# Designing a minibinder against a Bacteroidota pyrophosphokinase

The target was 2-amino-4-hydroxy-6-hydroxymethyldihydropteridine pyrophosphokinase, an enzyme of folate synthesis, from Bacteroidota. Its site combined a strand near the C-terminus with neighbouring helices, mixing hydrophobic and acidic side chains.

Target sequence: MHTYYFLLGSNVGNRKENLTKAIDVIHKEIGTVIARSSVYETEPWGLKDQPDFYNMAIEVHSAMDPEKVFVKVKEIEQLLERENNIKWGPRSIDVDILYCDQIVMKKDHLQIPHPQIYNRNFVLIPLMEIAGDYTDPVKKHTIEEIYDACEDECEVFMLDD

Starting binder, 63 residues: MRYRITKEIIKKIRKIYREYLKENGLSEADYNNEEVIYRFYLEYGDKYGFSYRVMALDVKRRR

Backbone model:
């Protein structure tokens, strides 16, 4: 049994609905969703009021190993993209594996921990909400400590609906 | 509603929350207690203009 952290992202169509659908399929096909963060919005560079990414972090417990989870994640992305195109819905959902237990894995198509964690507020802030005291197996720091050291200036907003 | 999340806001809330714990005879063992966080919000949320969700993010650690 493994603990996974995922980052979900959507920037087209009904972004909250896309996140909800992704969570539902992950629960059915990968494992039990234990926790989910609030939804976060990353504002564009202040040029226009255009839809931004909505991001959400989730914790999932699964018996699947990381390579099988990666395959399932790609299938889920494909499935949701196809269904949305048929219904005029959103066209994009991203599902990223952030962590699996304390595993460190570097393969051509799959890297765990995810390399973008350390420098992106839109990853760190949602993840910190549900896993702030989780210790990264490479940096040996908690998510809170990594966030505190992060120099990203991208603005992130918590949505409270 | 949406709430901007910054390091300055998070550090301020954490500092105030730890002082609250100390003043009320509580410890790090109580840090993630949801009733304690909610009582903290009731006393300090209006004073500092923070919503409960922002304060919960800034103090709450996952179960």
């Amino acid at each position: 049994m493994h603990t996974y952290y995922f980052l979900l992202g959507s920037n087209v169509g009904n972004r909250k609905e896309n996140l909800t659908k992704a969570i539902d399929v992950i629960h059915k096909e990968i494992g039990t969703v234990i926790a989910r963060s609030s939804v976060y919005e990353t504002e564009p560079w202040g040029l226009k009021d255009q839809p931004d990414f909505y991001n959400m972090a989730i914790e999932v417990h699964s018996a699947m190993d990381p390579e099988k989870v990666f395959v399932k994640v790609k299938e889920i992305e494909q499935l949701l993209e196809r269904e949305n195109n048929i219904k005029w819905g959103p066209r994009s959902i991203d599902v990223d594996i952030l962590y699996c237990d304390q595993i460190v894995m570097k393969k051509d198509h799959l890297q765990i921990p995810h390399p973008q964690i350390y420098n992106r507020n839109f990853v760190l802030i949602p993840l910190m909400e549900i896993a702030g005291d989780y210790t990264d197996p490479v940096k040996k720091h908690t998510i809170e400590e990594i966030y505190d050291a992060c120099e990203d200036e991208c603005e992130v907003f918590m949505l409270d609906d | 509603m949406r709430y901007r999340i910054t390091k300055e806001i998070i550090k301020k809330i954490r500092k105030i929350y730890r002082e609250y714990l100390k003043e009320n005879g509580l410890s790090e063992a109580d840090y993630n207690n949801e009733e304690v966080i909610y009582r903290f919000y009731l006393e300090y949320g209006d004073k500092y203009g923070f919503s409960y969700r922002v304060m919960a993010l800034d103090v709450k650690r996952r179960r």

All structures and binding effects described here came from computation rather than measurement.

At the start, binder residues M1, Y3 and I5 formed backbone hydrogen bonds with target D160, M158 and V156. The binder's first helix lay against target E144, Y147 and D148, and its third helix against E129, M158 and D160.

## Round 1: E35D and L57F

The E35D/L57F variant outperformed the starting design in predicted binding. In the third helix, L57 had rested against target E129 and M158. Phenylalanine kept both and also reached I125 and M128, suggesting that the larger ring filled this hydrophobic patch better. Position 35, in the second helix, made no lasting target contact with either side chain, though its contribution was not isolated. Both changes were kept.

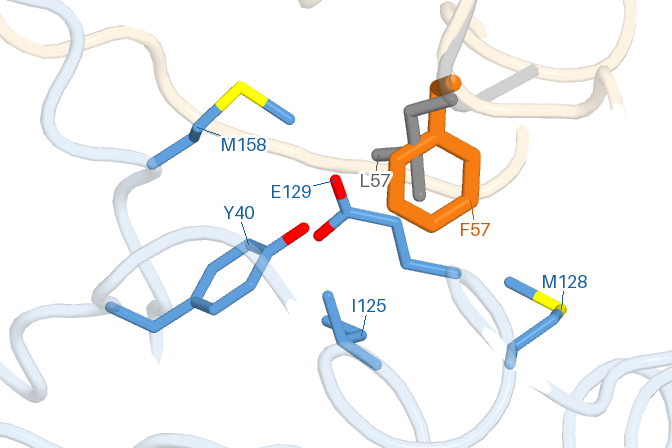
L57F, with the old side chain in gray, the new one in orange and target Y40, I125, M128, E129 and M158 in blue. Only one of the repeated predictions is pictured each time, with dashes for its possible hydrogen bonds; the text counts only contacts that most of the models share.

## Round 2: Y3L and R4M

Next came Y3L and R4M, which hurt predicted binding. In the binder's strand, leucine preserved the backbone bond to target M158 but lost tyrosine's packing against D160. Methionine touched target E155 and F157 but could not replace arginine's salt bridge to E155. These losses apparently outweighed a new contact between binder R2 and target L159, and the pair was dropped.

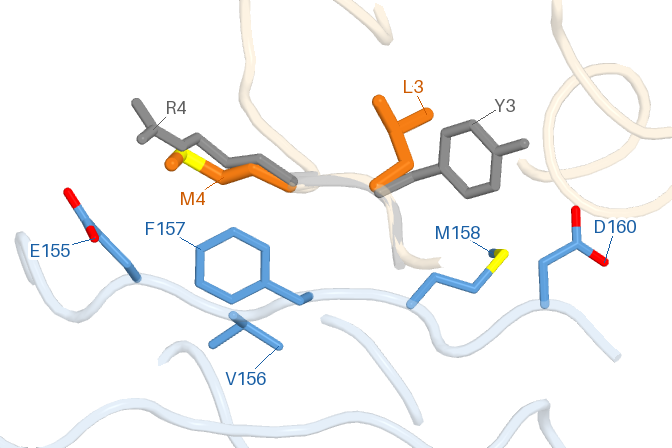
Y3L and R4M beside target E155, F157, M158 and D160.

## Round 3: Y3M and R53M

Modelled binding after Y3M and R53M was greatly reduced. Strand residue Y3 and third-helix residue R53 had both touched target D160, with R53 forming a salt bridge. The variant could not be placed reliably, so weakened contact around D160 was only a possible explanation. Neither change was kept.

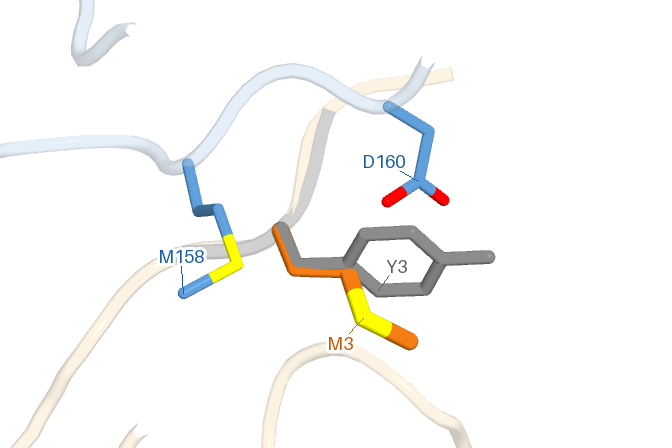
Y3M with target M158 and D160.

## Round 4: R2N and R53Y

The expected effect of R2N and R53Y on affinity was strongly detrimental. Strand residue R2 had formed salt bridges with target E41 and E43 while lying against F157. Both changes removed positive charges facing acidic residues, a plausible cost, but no dependable structure emerged to show the new contacts. The pair was discarded.

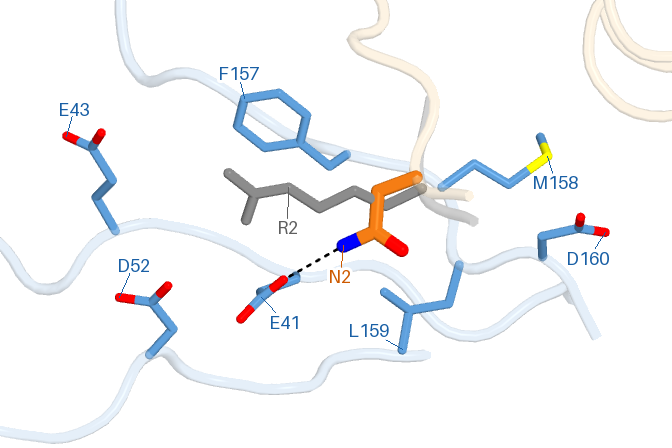
R2N with target E41, E43, D52 and F157.

## Round 5: F57V and R62Y

The F57V/R62Y variant underperformed the best design so far in computed binding. Valine retained target E129 and M158 but lost I125 and M128, probably because it was too short. In the binder's tail, Y62 hydrogen-bonded to the backbone of target E129 and touched G132 and D133. Despite those additions, the round 1 design stayed ahead.

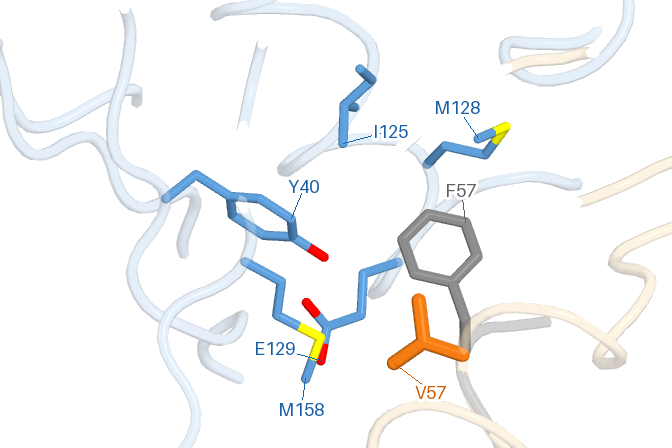
F57V with target I125, M128, E129 and M158.

## Round 6: I5V and D58L

This round brought I5V and D58L, which greatly helped predicted binding. Just after the binder's strand, valine kept the packing against target I125 and the backbone bond to V156, while giving up M158. In the third helix, D58 had placed a negative charge near target E144, whereas leucine made no persistent contact. Relief of that repulsion was a plausible explanation, although neither change was tested alone. Both were carried forward.

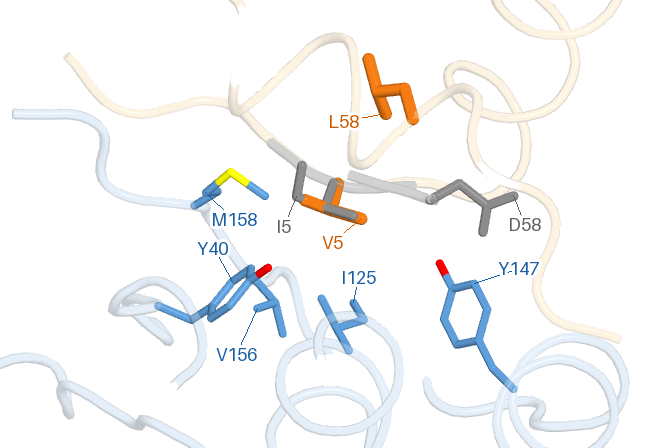
I5V and D58L, shown with target Y40, I125, Y147, V156 and M158.

## Round 7: T6S and I10V

Computed binding after T6S and I10V was reduced. Loop position 6 only grazed target Y147 with either side chain. In the first helix, I10 had brushed target M128 and Y147, and valine lost even those contacts. Such faint interactions offered little explanation for the decline. The changes were dropped.

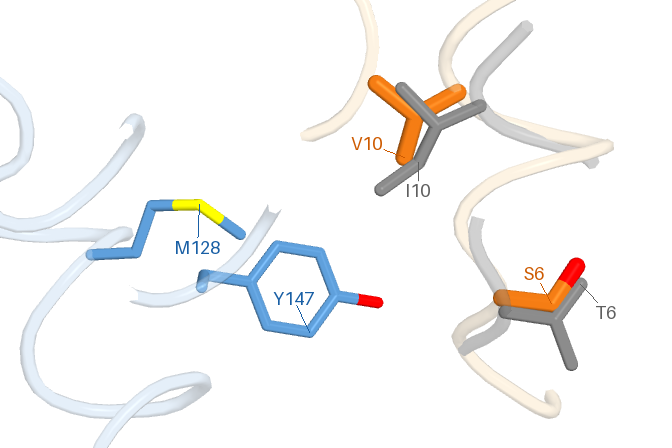
T6S and I10V with target M128 and Y147.

## Round 8: M1K and K60R

Essentially no effect on affinity was expected from M1K and K60R. The binder's first residue bonded to target D160 through its backbone, which lysine could do as well as methionine. Tail position 60 stayed positive and only skimmed target E144. The round 6 design was retained.

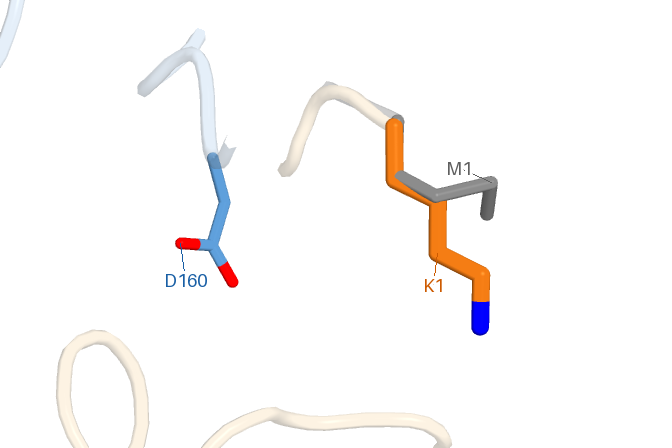
M1K beside target D160.

## Round 9: R2Y and F57M

The R2Y/F57M variant fell far below the best design so far in predicted binding. Tyrosine hydrogen-bonded to target E41 and lay against F157 and L159, but the salt bridges to E41 and E43 were gone. Methionine at position 57 lost the ring's contact with target M128. Either loss could have contributed, and neither change was kept.

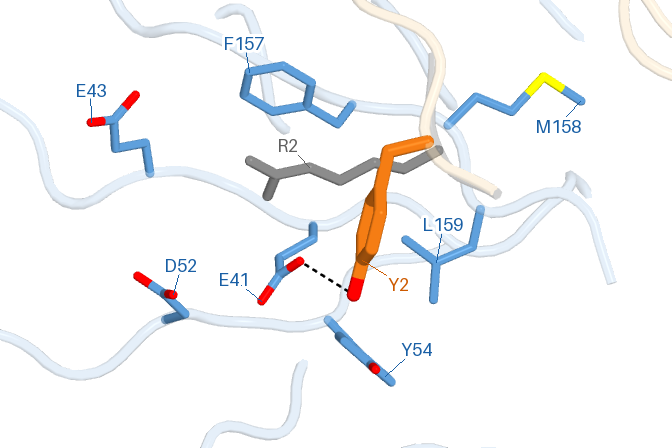
R2Y with target E41, E43, F157 and L159.

## Round 10: Y3L and R53Y

Y3L returned alongside R53Y, and together they hurt modelled binding. Leucine again kept the backbone bond but lost target D160. R53, which in this design hydrogen-bonded to target S38, gave way to a tyrosine that scarcely reached M158 and D160. Binder V54 also lost target M158. Extra packing by binder R2 and R4 apparently did not compensate, and the pair was dropped.

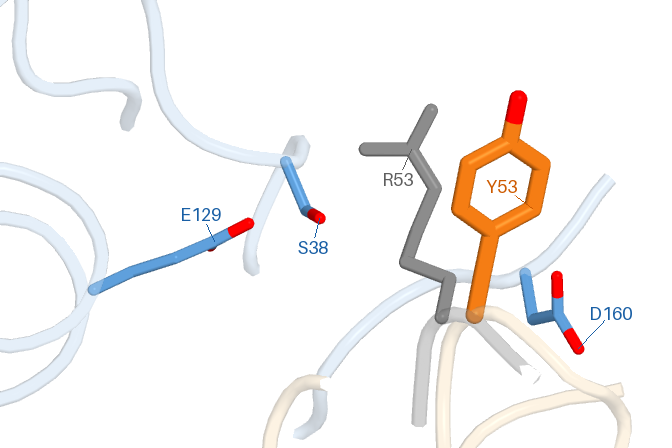
R53Y with target S38, E129 and D160.

## Round 11: R2L and T6V

Predicted binding after R2L and T6V was sharply reduced. The binder adopted a different pose, in which L2 had no stable target contact and position 6 brushed target E129 instead of Y147. This suggested that the R2 salt bridges had helped orient the binder, though T6V could also have played a part. Both were discarded.

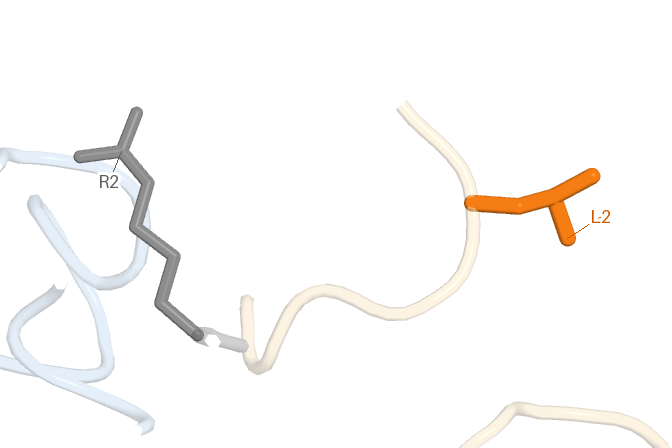
R2L, with the old binder laid onto the new pose and no target residue near enough to draw.

## Round 12: V5F and A29E

The computed effect of V5F and A29E on affinity was highly detrimental. Phenylalanine kept the backbone bond to target V156 but met Y40 and M158 instead of I125, perhaps because the ring was too bulky for valine's place. Loop position 29 had no regular target contact either way, although added negative charge might have been unfavorable against an acidic target. Neither was kept.

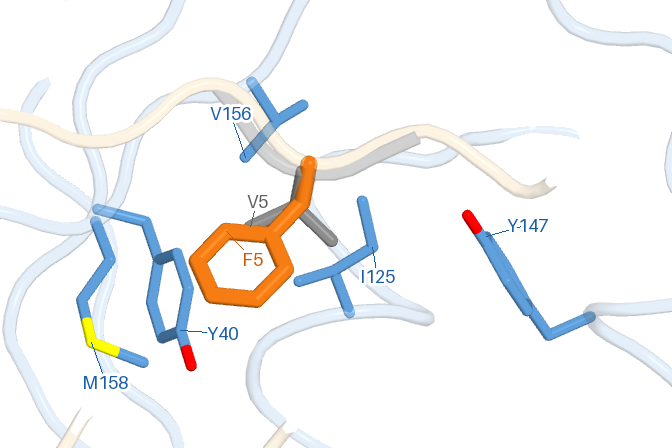
V5F with target Y40, I125, V156 and M158.

## Round 13: R2E and I10A

The R2E/I10A variant badly underperformed the best design so far in modelled binding. Glutamate reversed the charge facing target E41 and E43, while alanine shortened a side chain near target M128 and Y147. Repulsion was a reasonable inference, but there was no trustworthy pose to confirm it. The pair was rejected.

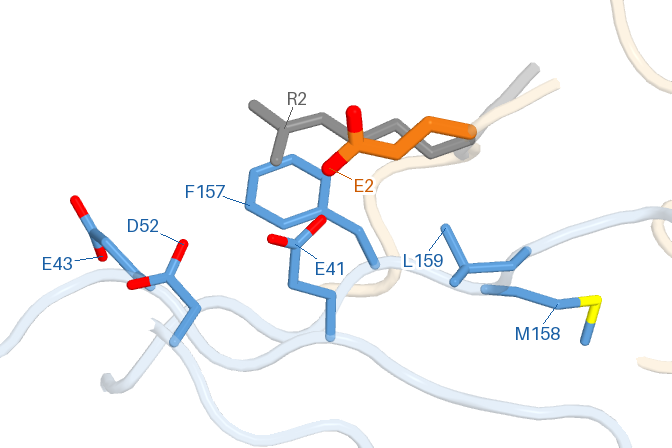
R2E with target E41, E43, D52 and F157.

## Round 14: S27T and V54M

Next were S27T and V54M, which helped predicted binding. In the third helix, V54 had touched target M158 and D160, whereas methionine touched only M158. Binder R53 gained packing against target M158, and binder R2 against target L159. Loop position 27 made no sustained target contact before or after. The pair may have settled the binder more snugly along the target strand, and both changes were carried forward.

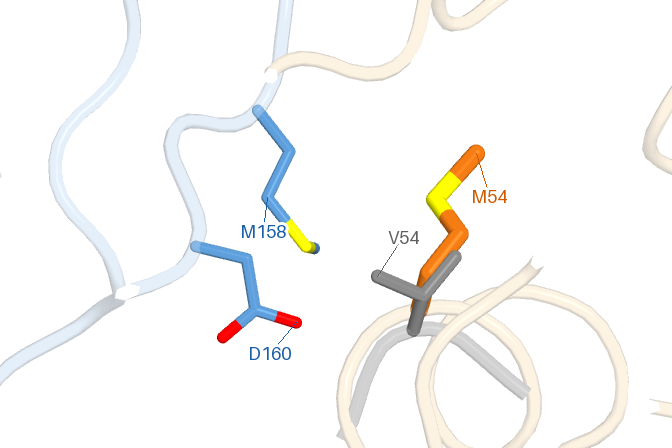
V54M with target M158 and D160.

## Round 15: M54L and K60L

Modelled binding after M54L and K60L was reduced. L54 still met target M158, and L60 grazed target E144 as lysine had. Binder R53, however, traded its packing against target M158 and D160 for S38. That rearrangement, or the loss of positive charge near E144, may have been responsible. Neither change was kept.

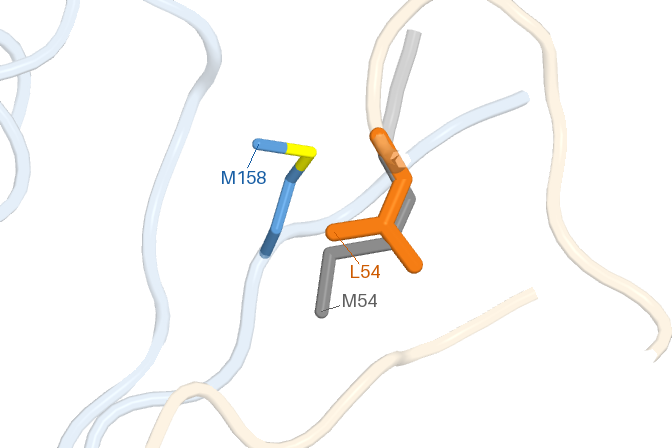
M54L beside target M158.

## Round 16: F57V and R62Y

The expected effect of F57V and R62Y on the updated design's affinity was detrimental. Valine again lost target I125 and M128. By now, binder R62 hydrogen-bonded to the backbone of target M128 and lay against M128, G132 and E144. Tyrosine exchanged these contacts for I130 and A131. Both changes thus withdrew contacts from M128, a possible reason for the decline, and were dropped.

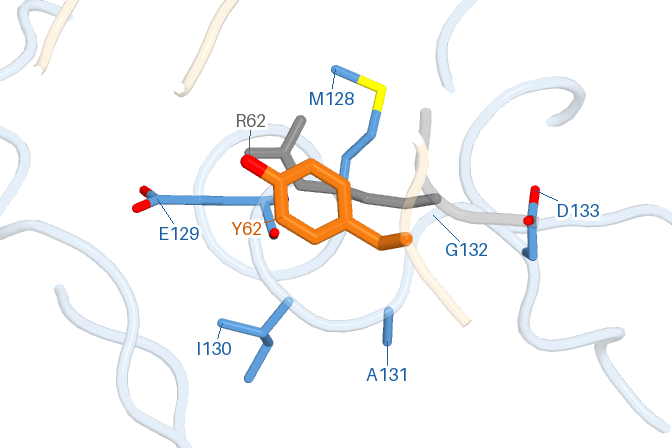
R62Y, with the old binder laid onto the new pose beside target M128 through D133.

## Final design

The best design overall came from round 14 and carried I5V, S27T, E35D, V54M, L57F and D58L. Its predicted binding was far better than that of the starting design, and its interface was modelled with confidence.

Final sequence: MRYRVTKEIIKKIRKIYREYLKENGLTEADYNNEDVIYRFYLEYGDKYGFSYRMMAFLVKRRR

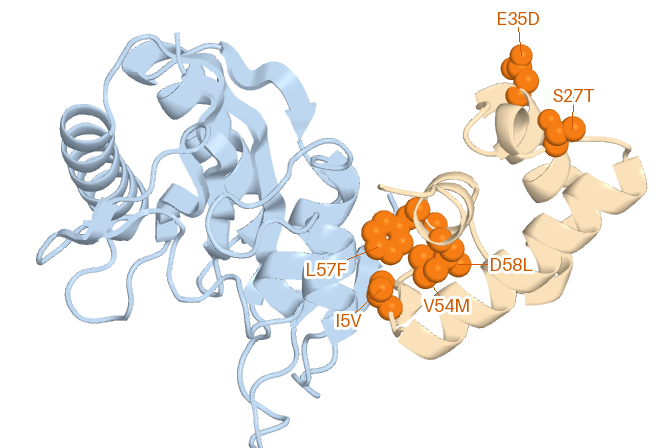
The final complex, with the target in pale blue, the binder in pale orange and side chains that differ from the start as orange spheres.

## What this target wanted from a binder

The predictions favored backbone pairing between binder positions 1, 3 and 5 and the target's C-terminal stretch, supported by positive side chains facing its acids: R2 with target E41 and E43, R4 with E155, and R53 near S38 and D160. Every variant replacing R2 fared far worse. Binder K7, against target Y147 and D148, and R14, paired with target E144, also formed part of the interface but were never varied.

For packing, the predictions favored tyrosine at binder position 3, compact valine at 5, isoleucine at 10, methionine at 54 and phenylalanine at 57, with arginine at 62 lying over target M128. They disfavored negative charge at binder positions 2 and 58, a bulky ring at 5 and loss of the ring at 57. Because changes always came in pairs, each of these single-position preferences remained an inference.